The target is a t-SNARE coiled-coil homology domain-containing protein from a Poribacteria bacterium, possibly just one domain of it. The site is mostly helical, with a long hydrophobic surface bordered by charged residues.

Target sequence: MICKKLLDKPSRKRYHILSITDTLLRFIITFMVSIVGELSEVNKMTNEELYELMKEGFAQVNQRLDQGLENVNQRLDRVEQRLDTMDDRLRTVESGVSELKGSKVQSQGCKVGFSQHVLSAH

Starting binder, a 76-residue minibinder with two helices: MTEEEEESIEKLEEIHKRAIEVGQESYEALREVKSIDNSEEYKERAKSIVGSAFKELESIADDFIREAGNLVDLLD

Predicted starting complex, target first:
């Protein structure tokens, strides 16, 4: 229970961040569609002017989110590596305690939960 | 979930609410300038409104990333 609880914590945080990020991105897209609709309805800007206005604004916001989220994911990866190290040390201690209790080596330890890094490219 | 984690998630929700408010304010501002007959004046006003909205969204993105980082730090 304790080992599983520690391993679940980084995954739970990643899920929360991804969920809220998805919501924010969906809103930004909805905002862009709404603005394009309003500007197109008035028909006083060329399509080229409208494209340039929306492209520049979105690119800046997207760059900040993309670069920032990459940094956050790297930090989460480091936390997961530290937890994996702690889990390995706990398994070593558990094996040593079994030997100290002095009758025989247990046939096999339980497989401790392990987090697989999810590829987040794209 | 800890109290600190709940506070951080609440801040992320507040940041999302700020984005919605920017969208509503920008939409209302664009509707107000629809009556401008002069095309060049309309374009200048519309570009200002949209530019301001994207600048606010940039600030919102920065705040979101900072708070997401704070949430990760609660694991350390």
């Amino acid at each position: 229970m304790i080992c599983k609880k520690l391993l679940d914590k980084p995954s739970r945080k990643r899920y929360h961040i991804l969920s809220i990020t998805d919501t924010l991105l969906r809103f930004i897209i909805t905002f862009m569609v709404s603005i394009v609709g309003e500007l197109s309805e008035v028909n006083k800007m060329t399509n080229e002017e409208l494209y340039e206005l929306m492209k520049e604004g979105f690119a800046q916001v997207n760059q900040r989110l993309d670069q920032g989220l990459e940094n956050v994911n790297q930090r989460l990866d480091r936390v997961e590596q530290r937890l994996d190290t702690m889990d390995d040390r706990l398994r070593t201690v558990e094996s040593g305690v079994s030997e100290l209790k002095g009758s025989k080596v247990q046939s096999q330890g339980c497989k401790v939960g392990f987090s697989q890094h999810v590829l987040s490219a794209h | 979930m800890t109290e600190e984690e709940e506070e951080s998630i609440e801040k992320l929700e507040e940041i999302h609410k700020r984005a919605i408010e920017v969208g509503q304010e920008s939409y209302e501002a664009l509707r107000e300038v629809k009556s401008i007959d002069n095309s060049e004046e309309y374009k200048e006003r519309a570009k200002s409104i949209v530019g301001s909205a994207f600048k606010e969204l940039e600030s919102i993105a920065d705040d979101f990333i900072r708070e997401a980082g704070n949430l990760v730090d609660l694991l350390d």

All structures and binding effects here come from computation, not measurement. Substitutions are always in the binder, and each design is made from and compared with the parent sequence, the best one so far.

The first design combines E5H, A46L and K47R. E5 forms a salt bridge with target K13, A46 grazes target L39, and K47 rests on target L53. Predicted affinity is far lower. No reliable bound structure emerges, so lost charge pairing and crowding are only possible explanations.

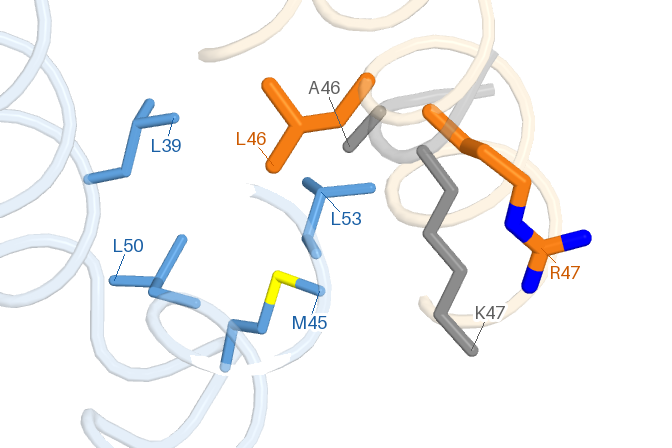
A46L and K47R near target L39, M45, L50 and L53, with old side chains gray, new ones orange and target residues blue. The close-ups each come from a single predicted structure, whose polar contacts are dashed; the text counts only contacts that most of the models share.

Next come A19Y, I65M and D73E. A19 meets target F27, I65 lies against target L65, G68 and L69, and D73 pairs with target R75. The design underperforms in silico. The new residues keep those partners and Y19 adds target L24, but the binder's C-terminal end loses contacts with target K9, K13 and I17, which may be the cost.

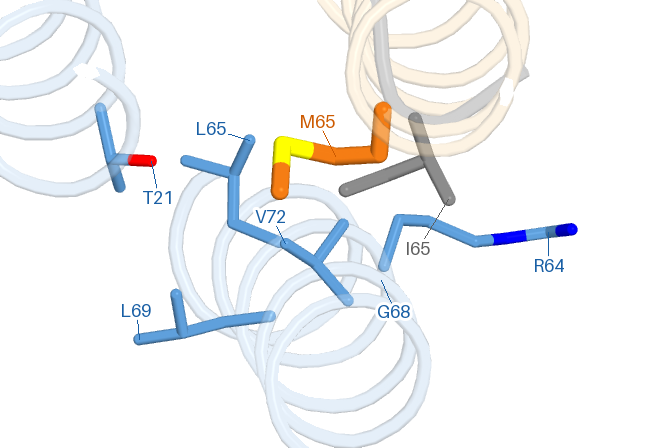
I65M among target T21, R64, L65, G68, L69 and V72.

I20L, I65L and D73I alter the binder residues facing target F27, the target patch around L65, and target R75, respectively. The calculation disfavors the set. Both leucines retain the old contacts, but I73 cannot form a salt bridge, a plausible source of the decline.

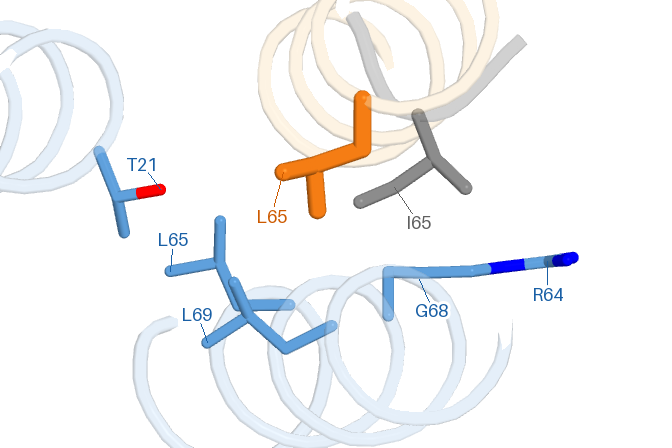
I65L beside target T21, R64, L65, G68 and L69.

G23E adds a side chain where glycine only brushes target F27 and F31. Predicted affinity is lower. The glutamate lies against both rings, while binder Y27 loses its hydrogen bond to target E38, perhaps outweighing the added packing.

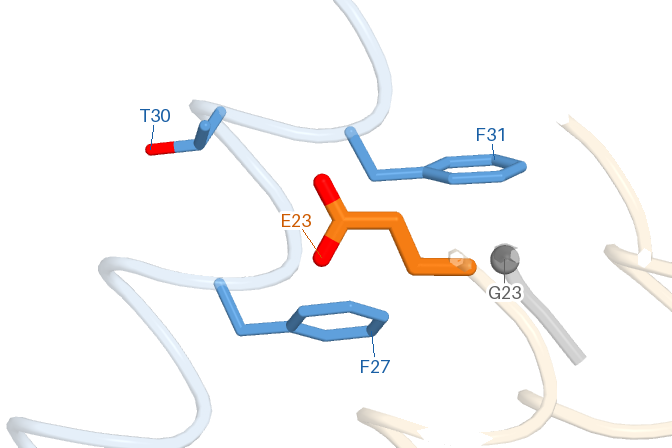
G23E with target F27, T30 and F31.

H16Y, A68W and L75F replace residues that touch target T23, target I17, and target K9, P10, K13 and V79, respectively. Together they are predicted to be harmful. Y16 adds target L24 and F27, and W68 adds target L18, L69 and V72, but F75 exchanges all its partners for target I17. Binder contacts with target K13 and I20 also drop away, suggesting that the large rings displace their neighbors.

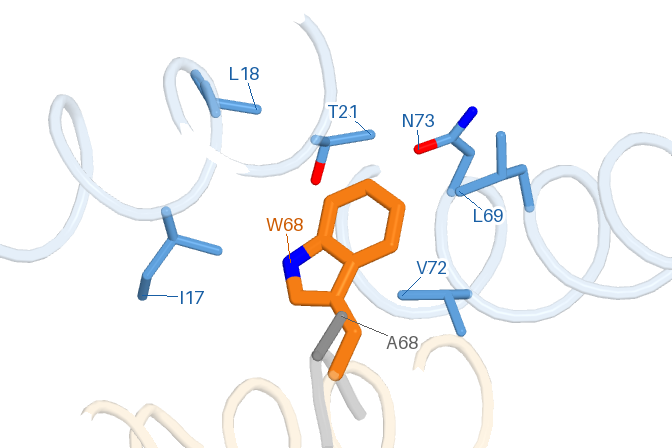
A68W among target I17, L18, T21, L69, V72 and N73.

In the design with L57R, E58V and F64V, the outgoing L57 contacts target F31, E58 pairs with target R64, and F64 covers target I20, T21 and L24. It underperforms badly in silico and yields no dependable complex. A charge on the hydrophobic face, a lost ring and a lost salt bridge could each contribute.

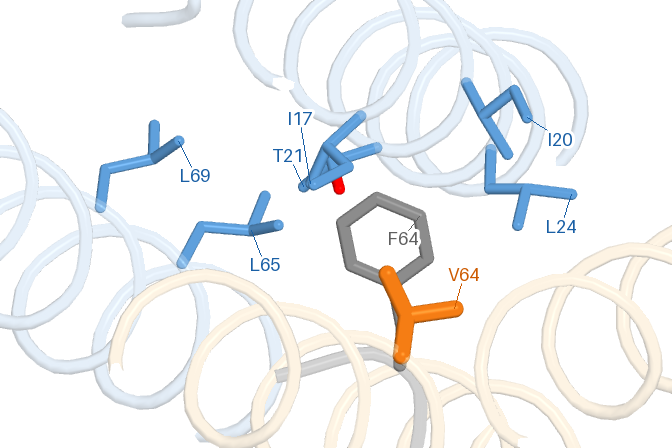
F64V near target I17, I20, T21, L24, L65 and L69.

L12M, V50I and D76E change residues that meet target I20, L53 and R82, the last through a salt bridge. Predicted affinity is higher, and this becomes the parent sequence. M12 stays on target I20 and E76 loses the bridge, while I50 reaches target I35, L39, L53 and M54. Better filling of that hydrophobic patch is a likely reason, though V50I is not tested alone.

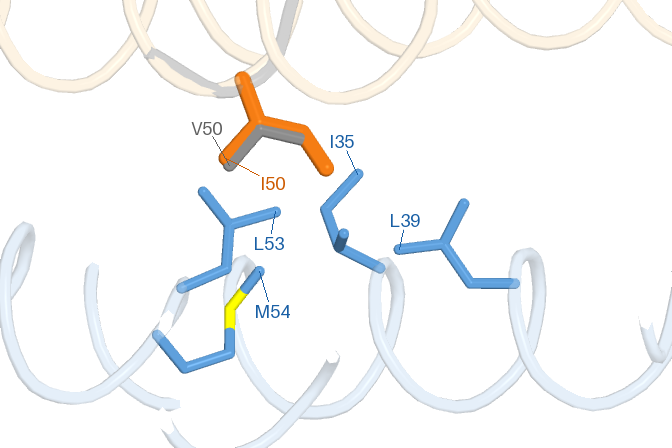
V50I among target I35, L39, L53 and M54.

The following design has I9F, H16L and F54K. I9 touches target H16, binder H16 touches target T23 and L24, and F54 sits among target F31, M32, M54 and G57. The calculation strongly disfavors it. F9 shifts to target K13 and I17, and L16 keeps only target L24. K54 hydrogen-bonds to target Q60 but abandons the phenylalanine's hydrophobic partners, probably a poor trade.

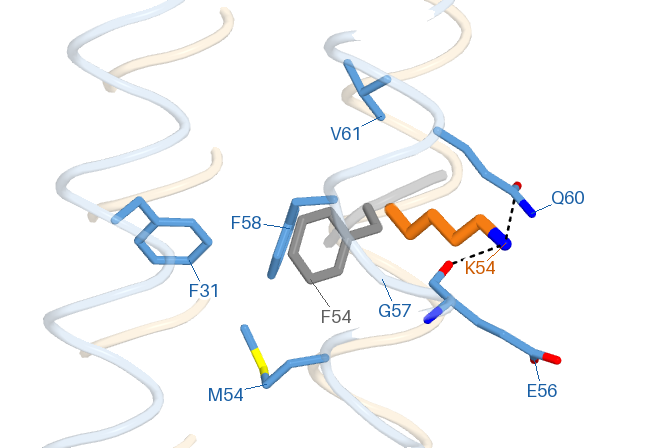
F54K near target F31, M54, G57, F58 and Q60.

K43I, K47L and L71I come next. K43 lies on target M45 and pairs with target E49, K47 meets target L53, and L71 meets target K13 and I17. Predicted affinity falls sharply. I71 keeps its partners and L47 adds target E49 and L50, but I43 touches only target N47. Leaving the target's E49 beside a leucine, without its salt bridge, may explain the drop.

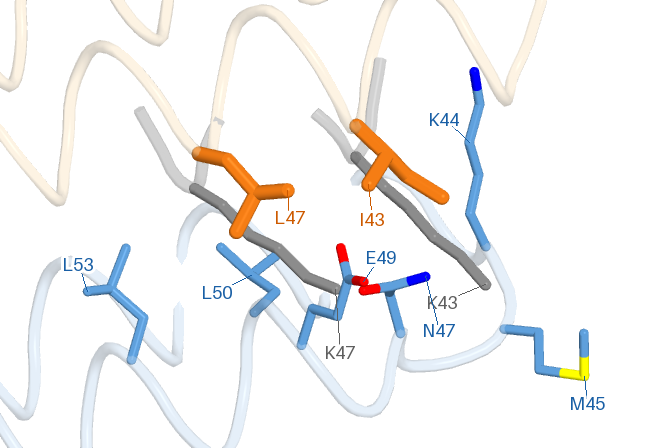
K43I and K47L near target M45, N47, E49, L50 and L53.

R31Q replaces an arginine in only faint contact with target E38. It is predicted to be harmless, with no gain, and is not kept. Q31 hydrogen-bonds to that glutamate, but such a bond probably adds little where water competes for it.

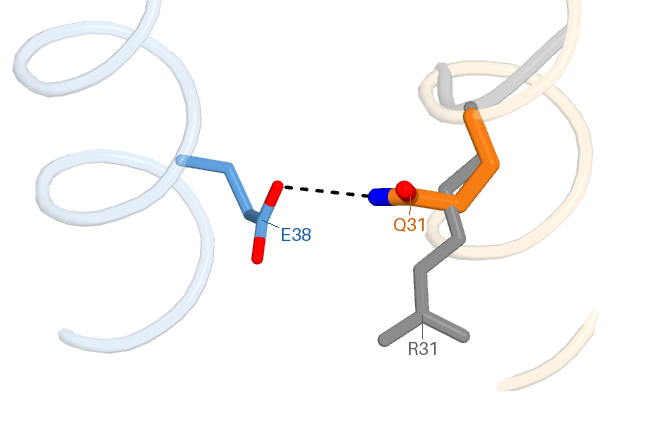
R31Q beside target E38.

D37E, E58R and I65F are tried together. D37 skims target K44, E58 pairs with target R64, and I65 contacts target L65, G68 and L69. The design outperforms in silico and becomes the parent sequence. E37 remains peripheral, and R58 hydrogen-bonds to target Q60 and lies along target V61 and R64 despite the like charge. F65 extends to target T21 and V72, which the earlier methionine and leucine do not reach. The ring may therefore fill this space better, though its effect is not isolated.

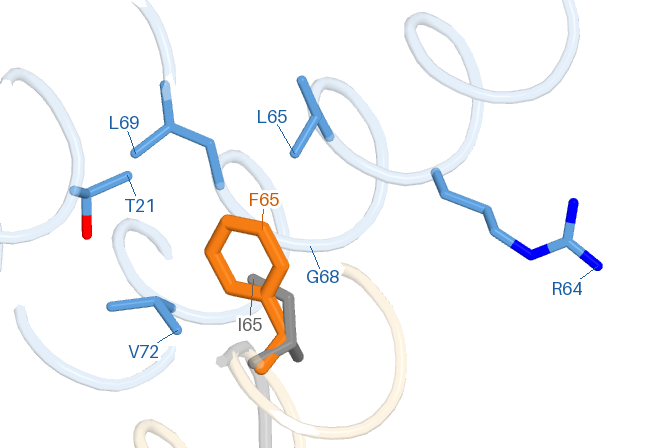
I65F among target T21, R64, L65, G68, L69 and V72.

H16N changes the binder histidine resting on target T23 and L24. Predicted affinity is about the same, so the parent sequence stays. N16 keeps target L24 and hydrogen-bonds to the backbone of target I20, apparently making up for the ring.

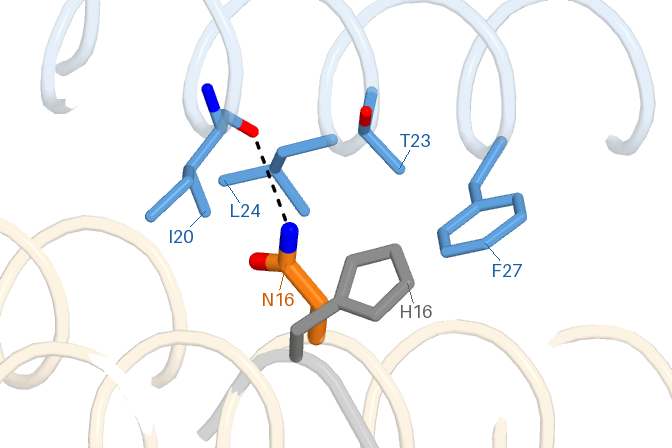
H16N with target I20, T23, L24 and F27.

Another design carries M1F, A19N and K34I. The backbone of M1 hydrogen-bonds to target D8, A19 meets target F27, and K34 touches target V42 and now pairs with target E38. The set is predicted to be very harmful. F1 moves to target K13 and H16, N19 puts a polar amide against target L24 and F27, and I34 retains only target V42. Burying the amide and losing the salt bridge are both plausible costs.

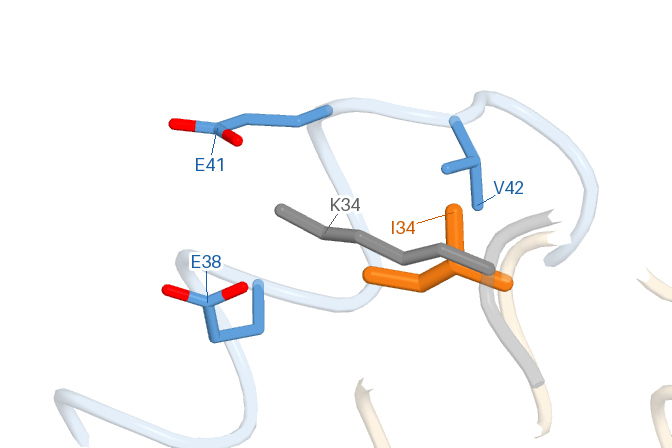
K34I near target E38, E41 and V42.

L30M replaces a leucine that starts out against target I35. The calculation is indifferent, and the substitution is dropped. M30 meets target L39 instead, seemingly an even exchange of hydrophobic contacts.

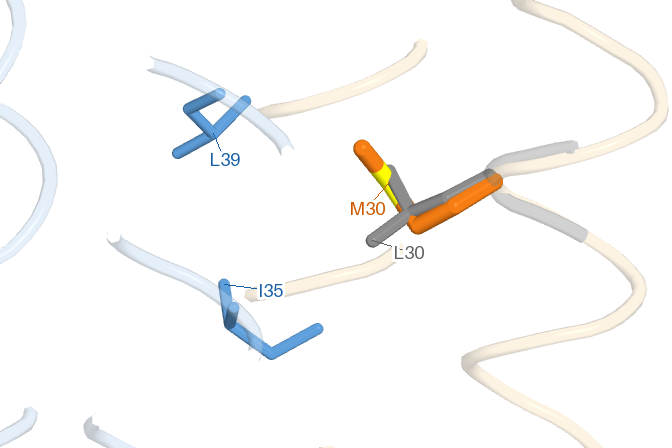
L30M beside target I35 and L39.

Y27H alters a tyrosine that lies across target F31, S34, I35 and E38 and hydrogen-bonds to the serine. Predicted affinity hardly moves, and the tyrosine stays. H27 gives up target F31 but hydrogen-bonds to both target S34 and E38, which may balance out.

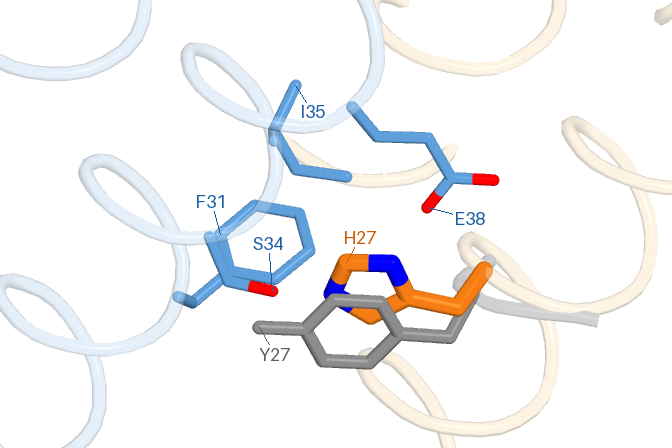
Y27H with target F31, S34, I35 and E38.

G23E is applied to the current parent sequence, whose glycine still only grazes target F27 and F31. Here the calculation favors it, and it is carried forward. E23 again covers both rings, presumably with its methylene groups, while binder V22, L57 and F65 gain target F31, M32 and L25, respectively. Binder Y27 already hydrogen-bonds to target S34 rather than E38, so the earlier cost may no longer apply, but the contacts do not fully explain the reversal.

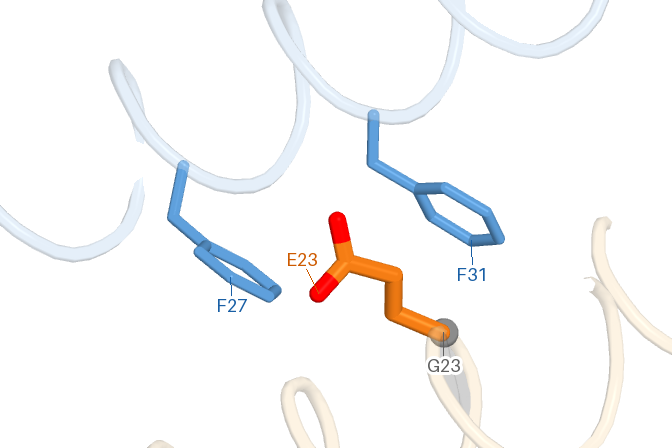
G23E with target F27 and F31.

Y27F, E37R and R58L are combined next. Y27 touches target F31 and E38 and hydrogen-bonds to target S34, E37 skims target K44, and R58 hydrogen-bonds to target Q60. The design performs about equally in silico and is not kept. F27 and L58 lose those hydrogen bonds but keep packing against the same surfaces, and R37 has no lasting partner. Shape may matter more than polar bonding at binder positions 27 and 58.

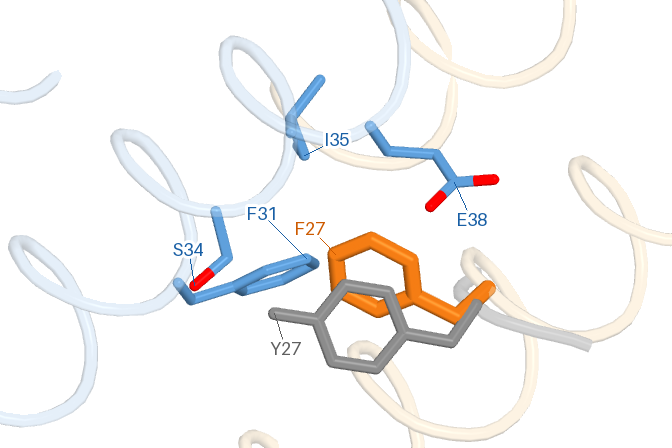
Y27F with target F31, S34, I35 and E38.

The best design carries L12M, G23E, D37E, V50I, E58R, I65F and D76E. Its predicted affinity is far higher than that of the starting binder, and its interface is modelled with confidence.

Final sequence: MTEEEEESIEKMEEIHKRAIEVEQESYEALREVKSIENSEEYKERAKSIIGSAFKELRSIADDFFREAGNLVDLLE

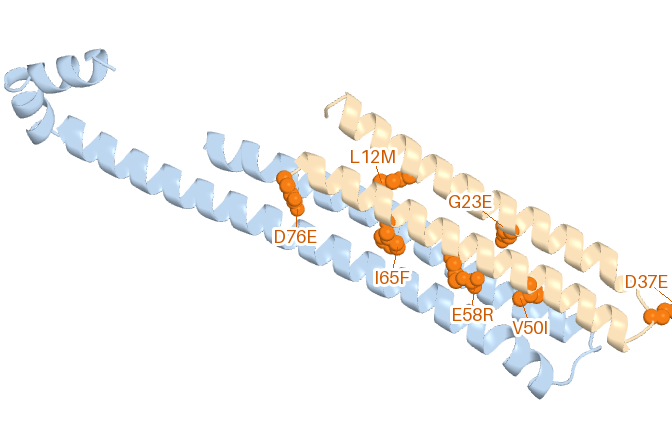
The final complex, with the target pale blue, the binder pale orange and side chains that differ from the start as orange spheres.

Against this target, the predictions favor a continuous hydrophobic face on the binder: isoleucine at 50 for target I35 and L39, phenylalanine at 54 and leucine at 57 around target M32, and phenylalanines at 64 and 65 for target I20, T21, L25 and L69. They also favor keeping the binder's charged border, including K34 and the pairings of E5, K43 and D73 with target K13, E49 and R75. Most of this evidence comes from combined substitutions. Glutamate at binder position 23 suits target F27 and F31, but only in the later parent sequence. Binder positions 16, 27, 30 and 31 tolerate modest changes. The predictions argue against positive charge at 54 or 57, shrinking the ring at 64, replacing K34 or K43 with hydrophobic residues, and adding large rings at 16, 68 and 75 together.